Designing a minibinder against the methyltransferase RsmD

A protein surface that mixes greasy side chains, charges and exposed backbone sets a binder a difficult chemical problem. Burying nonpolar surface is favorable, but each polar group stripped of its water needs a new partner at the right distance and angle. Here that surface belongs to RsmD, the 16S rRNA (guanine(966)-N(2))-methyltransferase of a Rhodospirillaceae bacterium, and the binder is a three-helix protein of 64 residues. All structures and outcomes below are model predictions, and none has been tested experimentally.

The target sequence is: MRIVAGANRGAKIITSESRELRPTSDRVRESLFNILDGGRYPNPYRNKLVIDAFAGTGALGLEAISRGASHVIFLEQAVTSLKVLFQNIRSINAQDITTVITGDATQFGQPSYERAGLVMLDPPYESQMGISCIKALKNNGWIGPDTLIVLEHSSKEKVCNPEWIKILDNRRYGSSHLTFMHEMA

The starting design is: EISEELLKEMEIIAELFLGTTDDSVIEWVKRQLLKLVEALTGKKPTESQKEFITRFVESYLRQN

Computed backbone of the complex, before any changes:
């Protein structure tokens, strides 16, 4: 697994030893960022705060850093994932522009700077934890009218979005989907 | 000056680095905890909070 583009292009992202087959992350990640850069969404992440919820290895947030995000907040609770995440942050020298939160989003205070431009969530499939995290981030003020929300979920899942969220697009990648969402006007 | 909830988050992070003797890692953990304070409170750390974090990390990582 490698960072696809930007200042850290080609940098390795450490994964668990049983590695992979979990999604073709490089291709899905490249496709996601091509969509984000494609002009349909006005600059969701460059020079902005990005939240990588359920960060795992941190691949999504680290890609955003490589492509010009000003800061990434990673949410991750699993100790084995946290160890890998910190190693990956260090490997690309992103220590000064990243923050790792080991609790859930209900622990966030109000932002000391702008709200997130982009929130990316890759929760355990069929867990409903993604929507719960989105609600918590909204309640604490981290999601606002200009925040783009991207949720990865299984093809078998129905996204049960709150009434204040509009679904903008859905893209399929094998057994998984990316659903793009925004606060309703 | 450090809430019980914030202290718990600090302990979870520090525990991941138990046994390190690498000074650069120790300094990084200090910086990470300062950023954690800012993220969870919405304010930059006070000098008192910075001093507490320094002592906390030194106690947790260097005296184990």
């Amino acid at each position: 697994m490698r960072i696809v583009a930007g200042a850290n292009r080609g940098a390795k992202i450490i994964t668990s030893e049983s590695r992979e087959l979990r999604p073709t992350s490089d291709r899905v990640r490249e496709s996601l960022f091509n969509i984000l850069d494609g002009g349909r969404y006005p600059n969701p992440y460059r020079n902005k705060l990005v939240i990588d919820a359920f960060a795992g290895t941190g691949a999504l947030g680290l890609e955003a850093i490589s492509r010009g995000a000003s800061h990434v907040i990673f949410l991750e609770q699993a100790v084995t994932s946290l160890k890998v995440l910190f190693q990956n942050i260090r490997s690309i020298n992103a220590q000064d522009i990243t923050t790792v939160i080991t609790g859930d989003a209900t622990q966030f205070g109000q932002p000391s700077y702008e709200r997130a431009g982009l929130v990316m969530l890759d929760p355990p499939y069929e867990s409903q934890m993604g929507i719960s995290c989105i609600k918590a981030l909204k309640n604490n003020g981290w999601i606002g009218p200009d925040t783009l929300i991207v949720l990865e979920h299984s093809s078998k899942e129905k996204v049960c979005n709150p009434e204040w969220i509009k679904i903008l697009d859905n893209r399929r990648y094998g057994s998984s989907h990316l659903t793009f969402m925004h606060e309703m006007a | 000056e450090i809430s019980e909830e914030l202290l718990k988050e600090m302990e979870i992070i520090a525990e991941l680095f138990l046994g390190t003797t690498d000074d650069s890692v120790i300094e990084w953990v200090k910086r990470q905890l300062l950023k954690l304070v800012e993220a969870l409170t919405g304010k930059k750390p006070t000098e008192s909070q910075k001093e507490f974090i320094t002592r906390f990390v030194e106690s947790y990582l260097r005296q184990n």

At the start, the binder's first helix lies against target residues including Phe86 and Thr102, while its second runs past Arg90, along the strand carrying Val100 and Ile101, and out to the loop around Gly109. Each step edits the working design, meaning the best so far. Every residue mentioned with a number above 64 belongs to the target, and the rest to the binder.

Step 1 combines p.Ile12Met and p.Leu36Glu, and what they do is sharply reduce predicted binding. The variant cannot be placed reliably on the target, so only the old contacts offer clues. Binder Ile12 rests on target Thr102, and Leu36 on Ile101. Forcing a carboxylate against that nonpolar isoleucine is probably costly, although the methionine may contribute. Neither edit is kept.

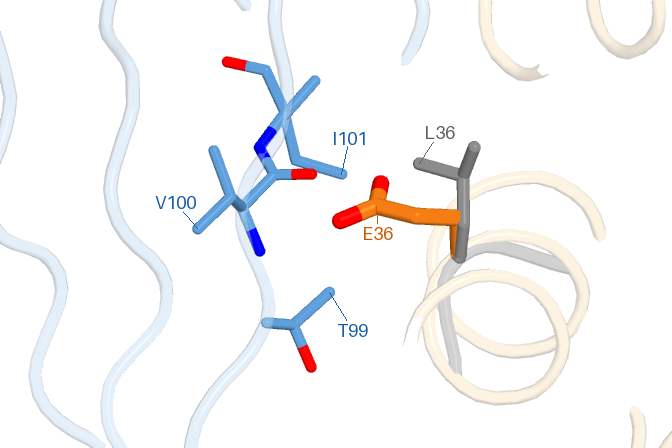
The p.Leu36Glu edit is overlaid on the earlier pose, with the old side chain gray, the new one orange, and target Thr99, Val100 and Ile101 blue. Only one of the repeated predictions is pictured each time, with dashes for its possible hydrogen bonds; the discussion ignores those that don't recur across predictions.

In step 2, p.Glu5Ser and p.Val25Ile, taken together, appear to favor binding in the model. Position 5, in the first helix, makes no lasting target contact with either side chain. In the second helix, Val25 only grazes target Arg90, whereas the larger isoleucine settles against it, and binder Ile13 also picks up contact with Phe86. Better packing is the likely explanation, though neither edit is tested alone. Both enter the working design.

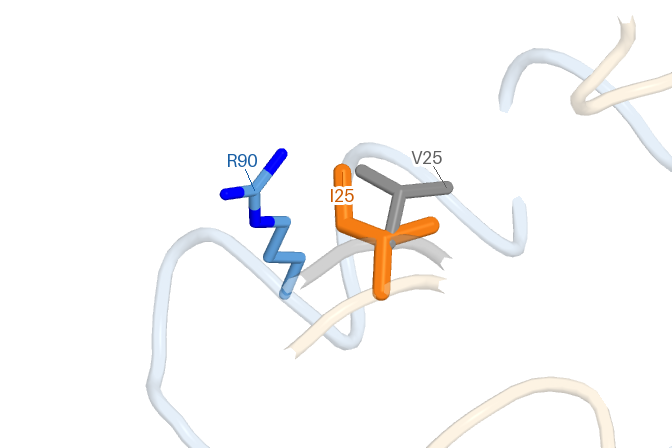
The p.Val25Ile edit is shown beside target Arg90.

Step 3 makes p.Ser59Arg, under which predicted binding is essentially preserved. This position lies in the third helix, and neither serine nor arginine engages the target, so the added charge presumably just faces water. The working design keeps its serine.

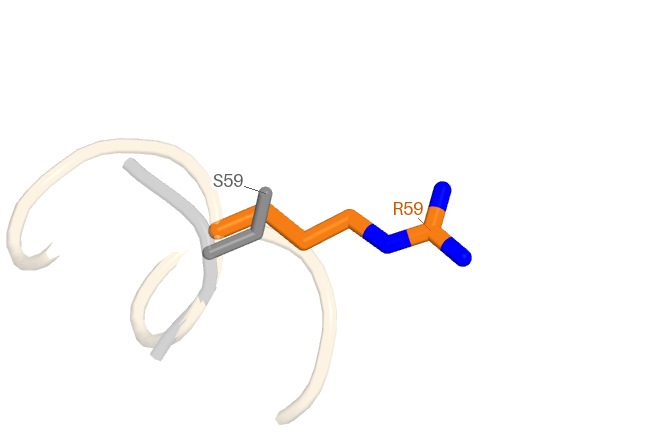
The p.Ser59Arg edit is shown with no target residue near enough to draw.

Step 4 swaps in p.Glu9Leu and p.Glu38Ser, which are expected to leave a far weaker binder. No dependable bound arrangement emerges. In the working design, Glu9 of the first helix hydrogen-bonds to target Thr102 and the Gly103 backbone, and Glu38 of the second to Ser112. A leucine side chain cannot make such bonds and serine may be too short, so either loss could matter. The pair is dropped.

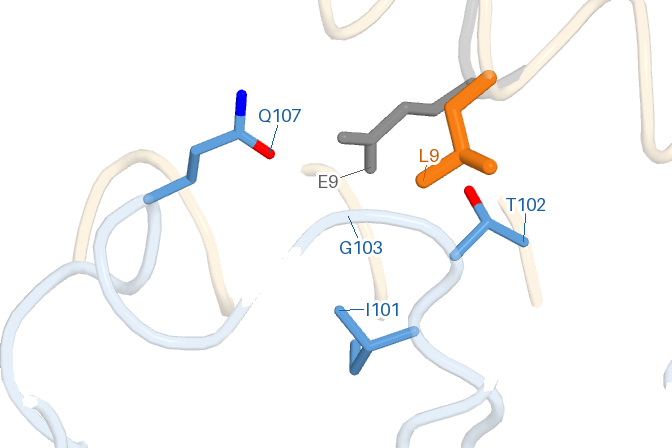
The p.Glu9Leu edit is overlaid on the earlier pose near target Ile101, Thr102, Gly103 and Gln107.

Step 5 introduces p.Ile25Arg and p.Leu40Ile, and their effect is to cut predicted binding severely. The binder's position becomes uncertain. Arginine at 25 would bring a positive charge up against target Arg90. Meanwhile, Leu40, near the end of the second helix, normally fits against Gln107 and Phe108 and shares a backbone hydrogen bond with Gly109, a fit that isoleucine's earlier branching might disturb. Both edits are discarded.

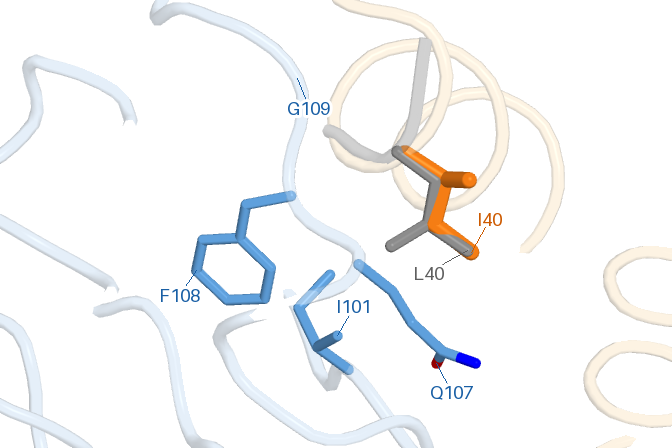
The p.Leu40Ile edit is overlaid on the earlier pose near target Ile101, Gln107, Phe108 and Gly109.

In step 6, p.Glu9Leu and p.Asp22Trp together appear to strongly disfavor modelled binding. Again there is no trustworthy complex to inspect. Besides removing the Glu9 carboxylate, this pair eliminates the salt bridge from Asp22, in the loop after the first helix, to target Arg90. Leucine at 9 now features in two large losses, which is suggestive, but it has a companion each time. The working design stands.

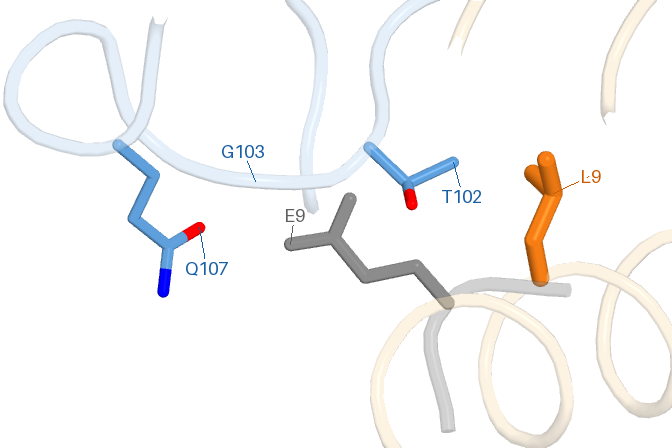
The p.Glu9Leu edit is superimposed on the earlier pose beside target Thr102, Gly103 and Gln107.

Step 7 brings p.Asp22Tyr and p.Thr41Ser, under which predicted binding is badly impaired. The model finds no convincing placement. Binder Thr41 only brushes target Gly109, and serine is a modest change, so suspicion falls more on tyrosine, which cannot offer Arg90 a negative charge. Neither edit is carried forward.

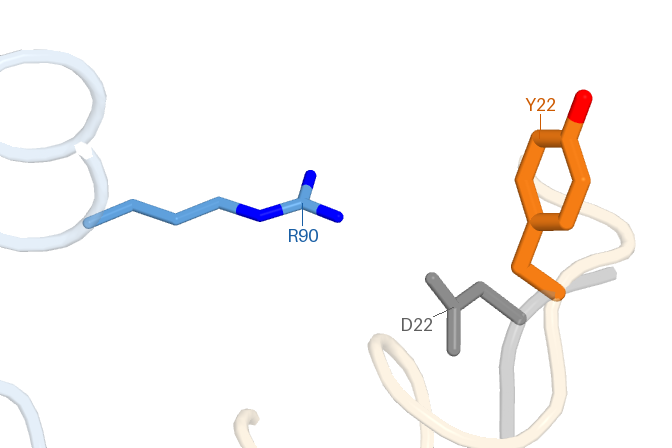
The p.Asp22Tyr edit is shown with target Arg90.

Step 8 swaps in p.Ile13Leu alone, which is predicted to leave a weaker binder. Ile13, in the first helix, touches both target Phe86 and Thr102, while leucine retains only Phe86. Binder Glu9 gains a bond to the Thr102 backbone, but Gln32 loses contact with Phe86 and Ala39 with Ile101. Moving one methyl group seems enough to alter how both helices sit. Isoleucine stays.

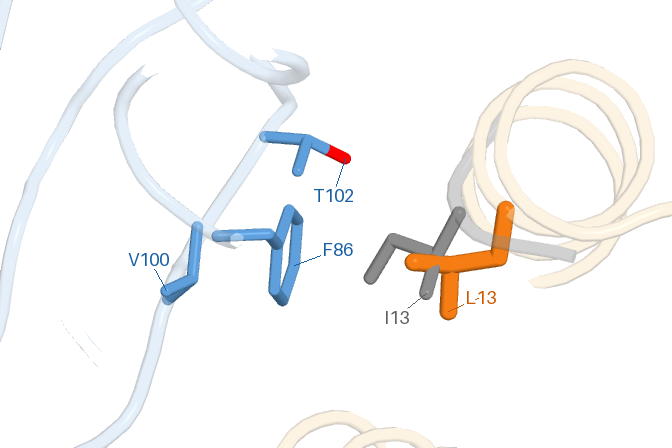
The p.Ile13Leu edit is shown among target Phe86, Val100 and Thr102.

Step 9 pairs p.Arg31Glu with p.Gly42Asn, and what they do is reduce computed binding. Arg31, in the second helix, lies at the edge of contact with target Asp96, so glutamate puts two negative charges close together. In the following loop, Asn42 meets Gln110 more fully than glycine does, but binder Leu40 loses Gln107. Repulsion is a plausible cause, as is a shifted helix end. The edits are set aside.

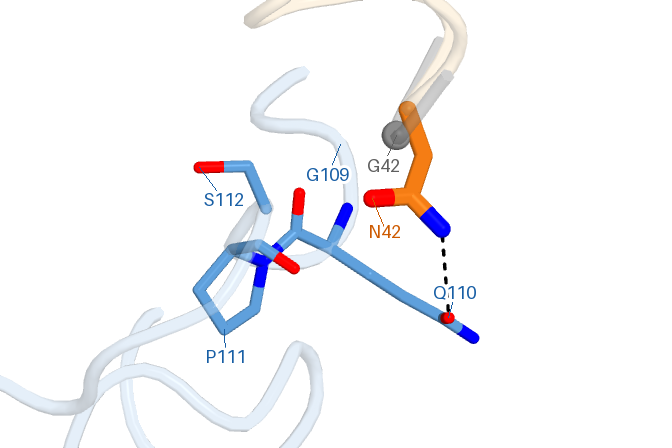
The p.Gly42Asn edit is shown near target Gly109, Gln110, Pro111 and Ser112.

In step 10, p.Ile13Leu and p.Leu40Arg, taken as a pair, appear to weigh heavily against predicted binding. This time Leu13 keeps both target Phe86 and Thr102. Arg40 hydrogen-bonds to Gln110 and the Thr102 backbone, but gives up leucine's packing against Gln107 and Phe108 and its backbone bond to Gly109. Because the loss exceeds that from p.Ile13Leu alone, arginine probably adds harm despite its new hydrogen bonds. Neither edit is kept.

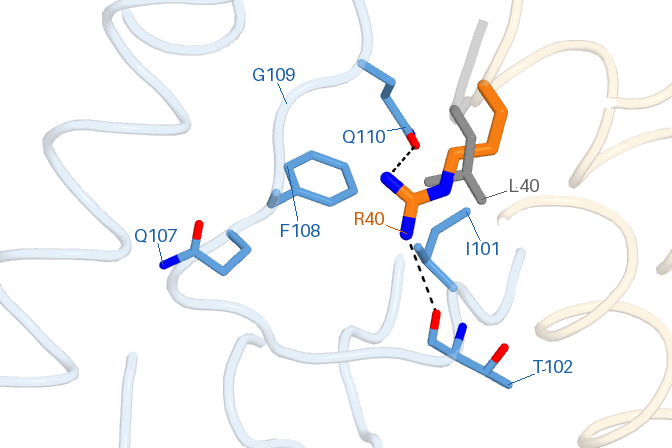
The p.Leu40Arg edit is shown with target residues including Thr102, Gln107, Phe108, Gly109 and Gln110.

Step 11 makes p.Leu16Phe and p.Trp28Val, and modelled binding is greatly impaired. The variant has no well-defined docking position. In the working design, Leu16 of the first helix covers target Leu82, Lys83 and Phe86, while Trp28 of the second spreads across Phe86, Ile89, Arg90 and Gln95. Valine would leave much of that surface bare, and phenylalanine may crowd its neighbors. The working design is unchanged.

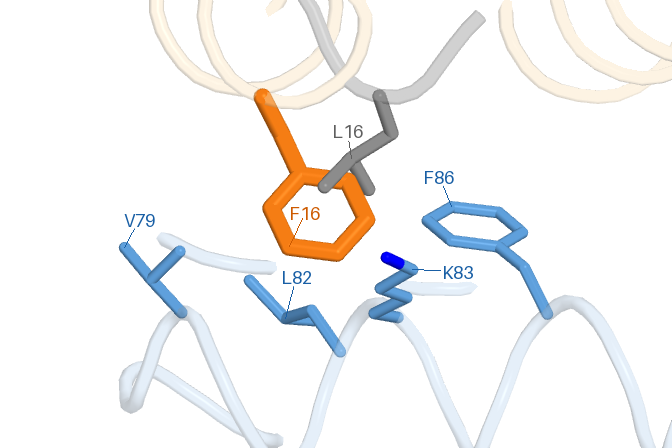
The p.Leu16Phe edit is overlaid on the earlier pose near target Val79, Leu82, Lys83 and Phe86.

Step 12 swaps in p.Glu9Asn and p.Ile12Tyr, which are expected to give a weaker binder. Where Ile12 only skims target Leu82 and Thr102, tyrosine lies against both, reaches Val79 and Gln77, and bonds to the Gln77 backbone. Binder Gln32 also gains Thr99. Asn9 still hydrogen-bonds to Thr102, but loses the packing there and the bond to Gly103. Those losses may outweigh the gains, though the contacts do not settle it. Both edits are dropped.

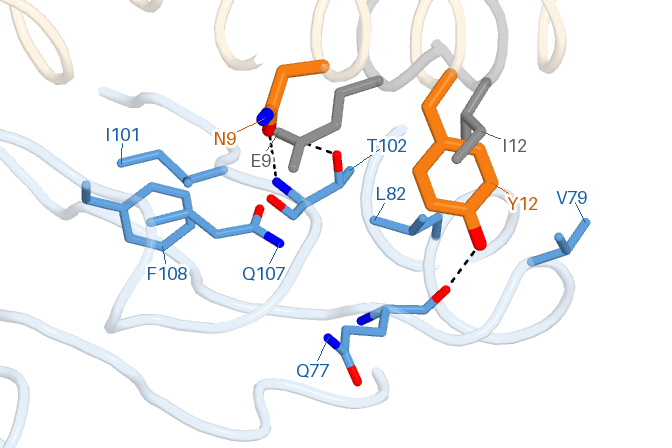
The p.Ile12Tyr and p.Glu9Asn edits are shown with target residues including Gln77, Val79, Leu82 and Thr102.

Step 13 makes p.Ala39Val, and what it does, basically, is give predicted binding a large boost. Alanine, late in the second helix, touches target Ile101 and forms a backbone hydrogen bond with Gly109. Valine keeps both and extends to Phe108 and Trp142, apparently filling a nonpolar hollow with its extra methyl groups. Binder Gln32 and Lys35 also gain contact with Thr99 and His71, respectively. This edit comes alone, so it earns the credit, and it joins the working design.

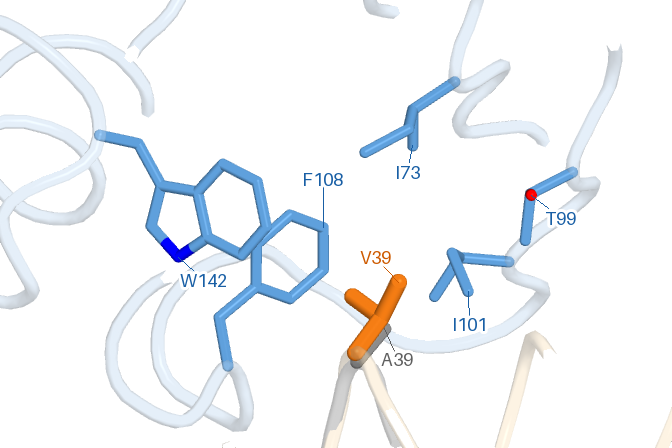
The p.Ala39Val edit is shown among target Ile73, Thr99, Ile101, Phe108 and Trp142.

In step 14, p.Asp22Gln and p.Lys35Glu together appear strongly unfavorable to predicted binding. The complex cannot be modelled with confidence. Lys35, midway along the second helix, normally donates hydrogen bonds to the target backbone at Gln95, Asp96 and Thr98, which a carboxylate cannot do. Glutamine at 22 also removes the charge paired with Arg90. Either change could be responsible, and neither is retained.

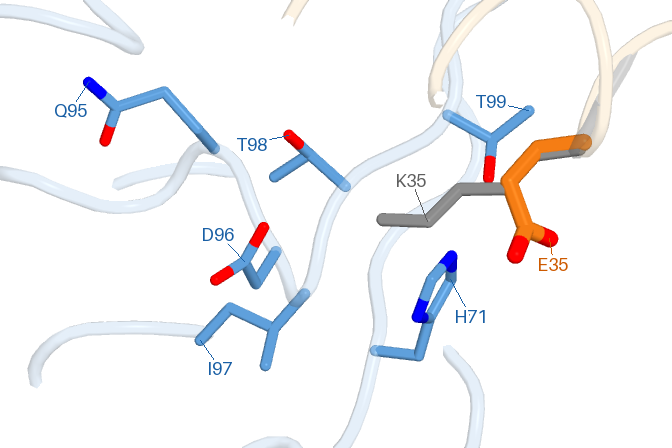
The p.Lys35Glu edit is overlaid on the earlier pose near target His71 and Gln95 through Thr99.

Step 15 introduces p.Ile13Thr and p.Leu40His, under which computed binding is roughly preserved. Thr13 barely reaches target Phe86 and Thr102. His40 loses Phe108 but keeps Gln107 and the backbone bond to Gly109, while binder Glu9 gains packing against Gly103 and Gln32 loses Thr99. Retaining Gln107 and Gly109 may be what separates histidine from arginine at position 40. With no clear gain, the working design stays as it is.

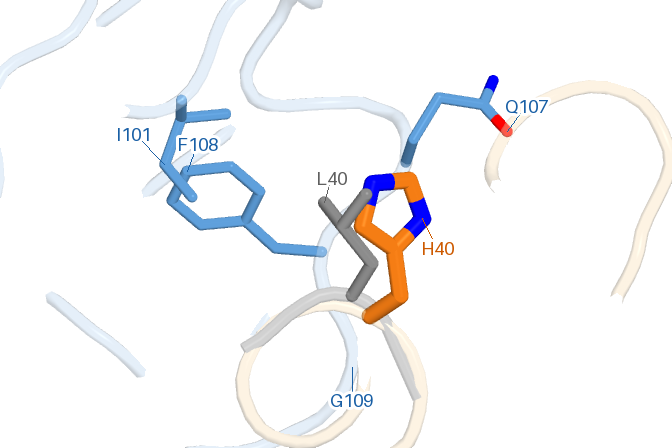
The p.Leu40His edit is shown beside target Ile101, Gln107, Phe108 and Gly109.

Step 16 swaps in p.Glu9Tyr and p.Glu38Trp, which the model expects to leave a weaker binder. Tyr9 lies against target Thr102, Gly103 and Gln107 but lacks glutamate's bond to the Gly103 backbone. Trp38 leans on Tyr113 and abandons Ser112. Both edits trade a hydrogen bond for aromatic contact, which seems a poor exchange overall along these loops. The glutamates remain.

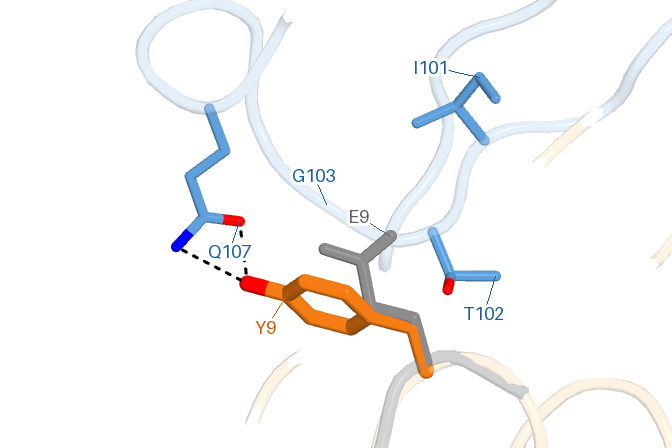
The p.Glu9Tyr edit is shown with target Ile101, Thr102, Gly103 and Gln107.

Step 17 combines p.Glu38Lys and p.Val39Tyr, and their effect is to lower predicted binding. Lys38 loses target Ser112 and finds no replacement. Tyr39 keeps Trp142 but turns to His71, Ile73 and Thr99, surrendering Ile101, Phe108 and the Gly109 bond. Binder Ser24 gains a bond to Arg90 and Leu40 reaches Ile101, yet Lys35 loses His71 and its bond to Asp96. Tyrosine may be too large for the hollow, although lysine could share the blame. The pair is discarded.

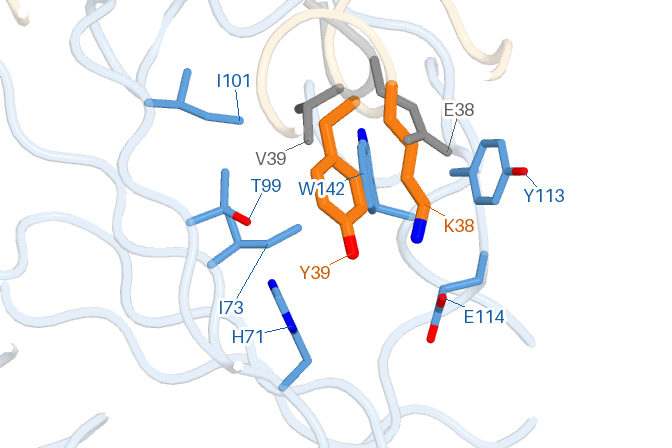
The p.Val39Tyr and p.Glu38Lys edits are shown with target residues including His71, Ile73, Thr99, Ile101 and Trp142.

In step 18, p.Gln32Asn and p.Lys35Arg, taken together, appear to favor predicted binding. The shorter Asn32 lets go of target Phe86 and Thr99 but still touches Val100 and bonds to its backbone. Arg35 preserves lysine's contacts and adds packing against Asp96, and the backbone of binder Glu9 gains a bond to Thr102. Arginine's broad guanidinium group may suit the cluster of backbone carbonyls, but the two contributions cannot be separated. Both edits are kept.

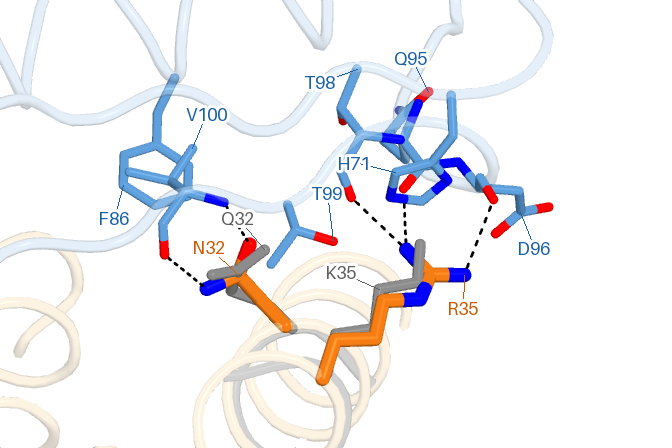
The p.Lys35Arg and p.Gln32Asn edits are shown with target residues including His71, Gln95, Asp96, Thr98 and Val100.

The resulting design is the best overall. It carries p.Glu5Ser, p.Val25Ile, p.Gln32Asn, p.Lys35Arg and p.Ala39Val, has a confidently modelled interface, and is predicted to bind far better than the start.

Its sequence is: EISESLLKEMEIIAELFLGTTDDSIIEWVKRNLLRLVEVLTGKKPTESQKEFITRFVESYLRQN

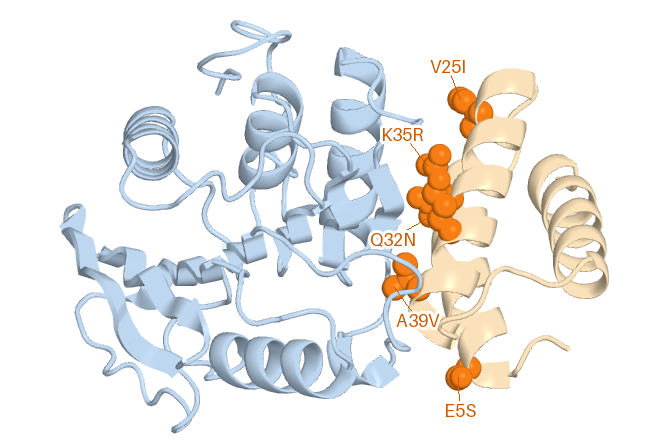
The final complex shows the target in pale blue and the binder in pale orange, with side chains that differ from the start as orange spheres.

The predictions favor closely fitted nonpolar side chains on the first two helices. The clearest case is valine at 39, against target Ile101, Phe108 and Trp142, supported by Leu36 and by a residue at 40 that keeps Gln107 and the Gly109 backbone bond, as leucine and histidine do. Around target Phe86 and Arg90, the favored set is Ile13, Leu16, Phe17, Ile25 and Trp28, although threonine at 13 is tolerated alongside His40.

They also favor matched polar partners: Asp22 for target Arg90, Arg31 for Asp96, glutamates at 9 and 38 for the Thr102 and Ser112 loops, an amide at 32 for the Val100 backbone, and a positive hydrogen-bond donor at 35. Most of these preferences rest on paired edits and are correspondingly less certain. The predictions argue against putting charge at 36 or 40, bringing like charges together, shrinking Trp28, or giving up a well-placed hydrogen bond or salt bridge for extra bulk.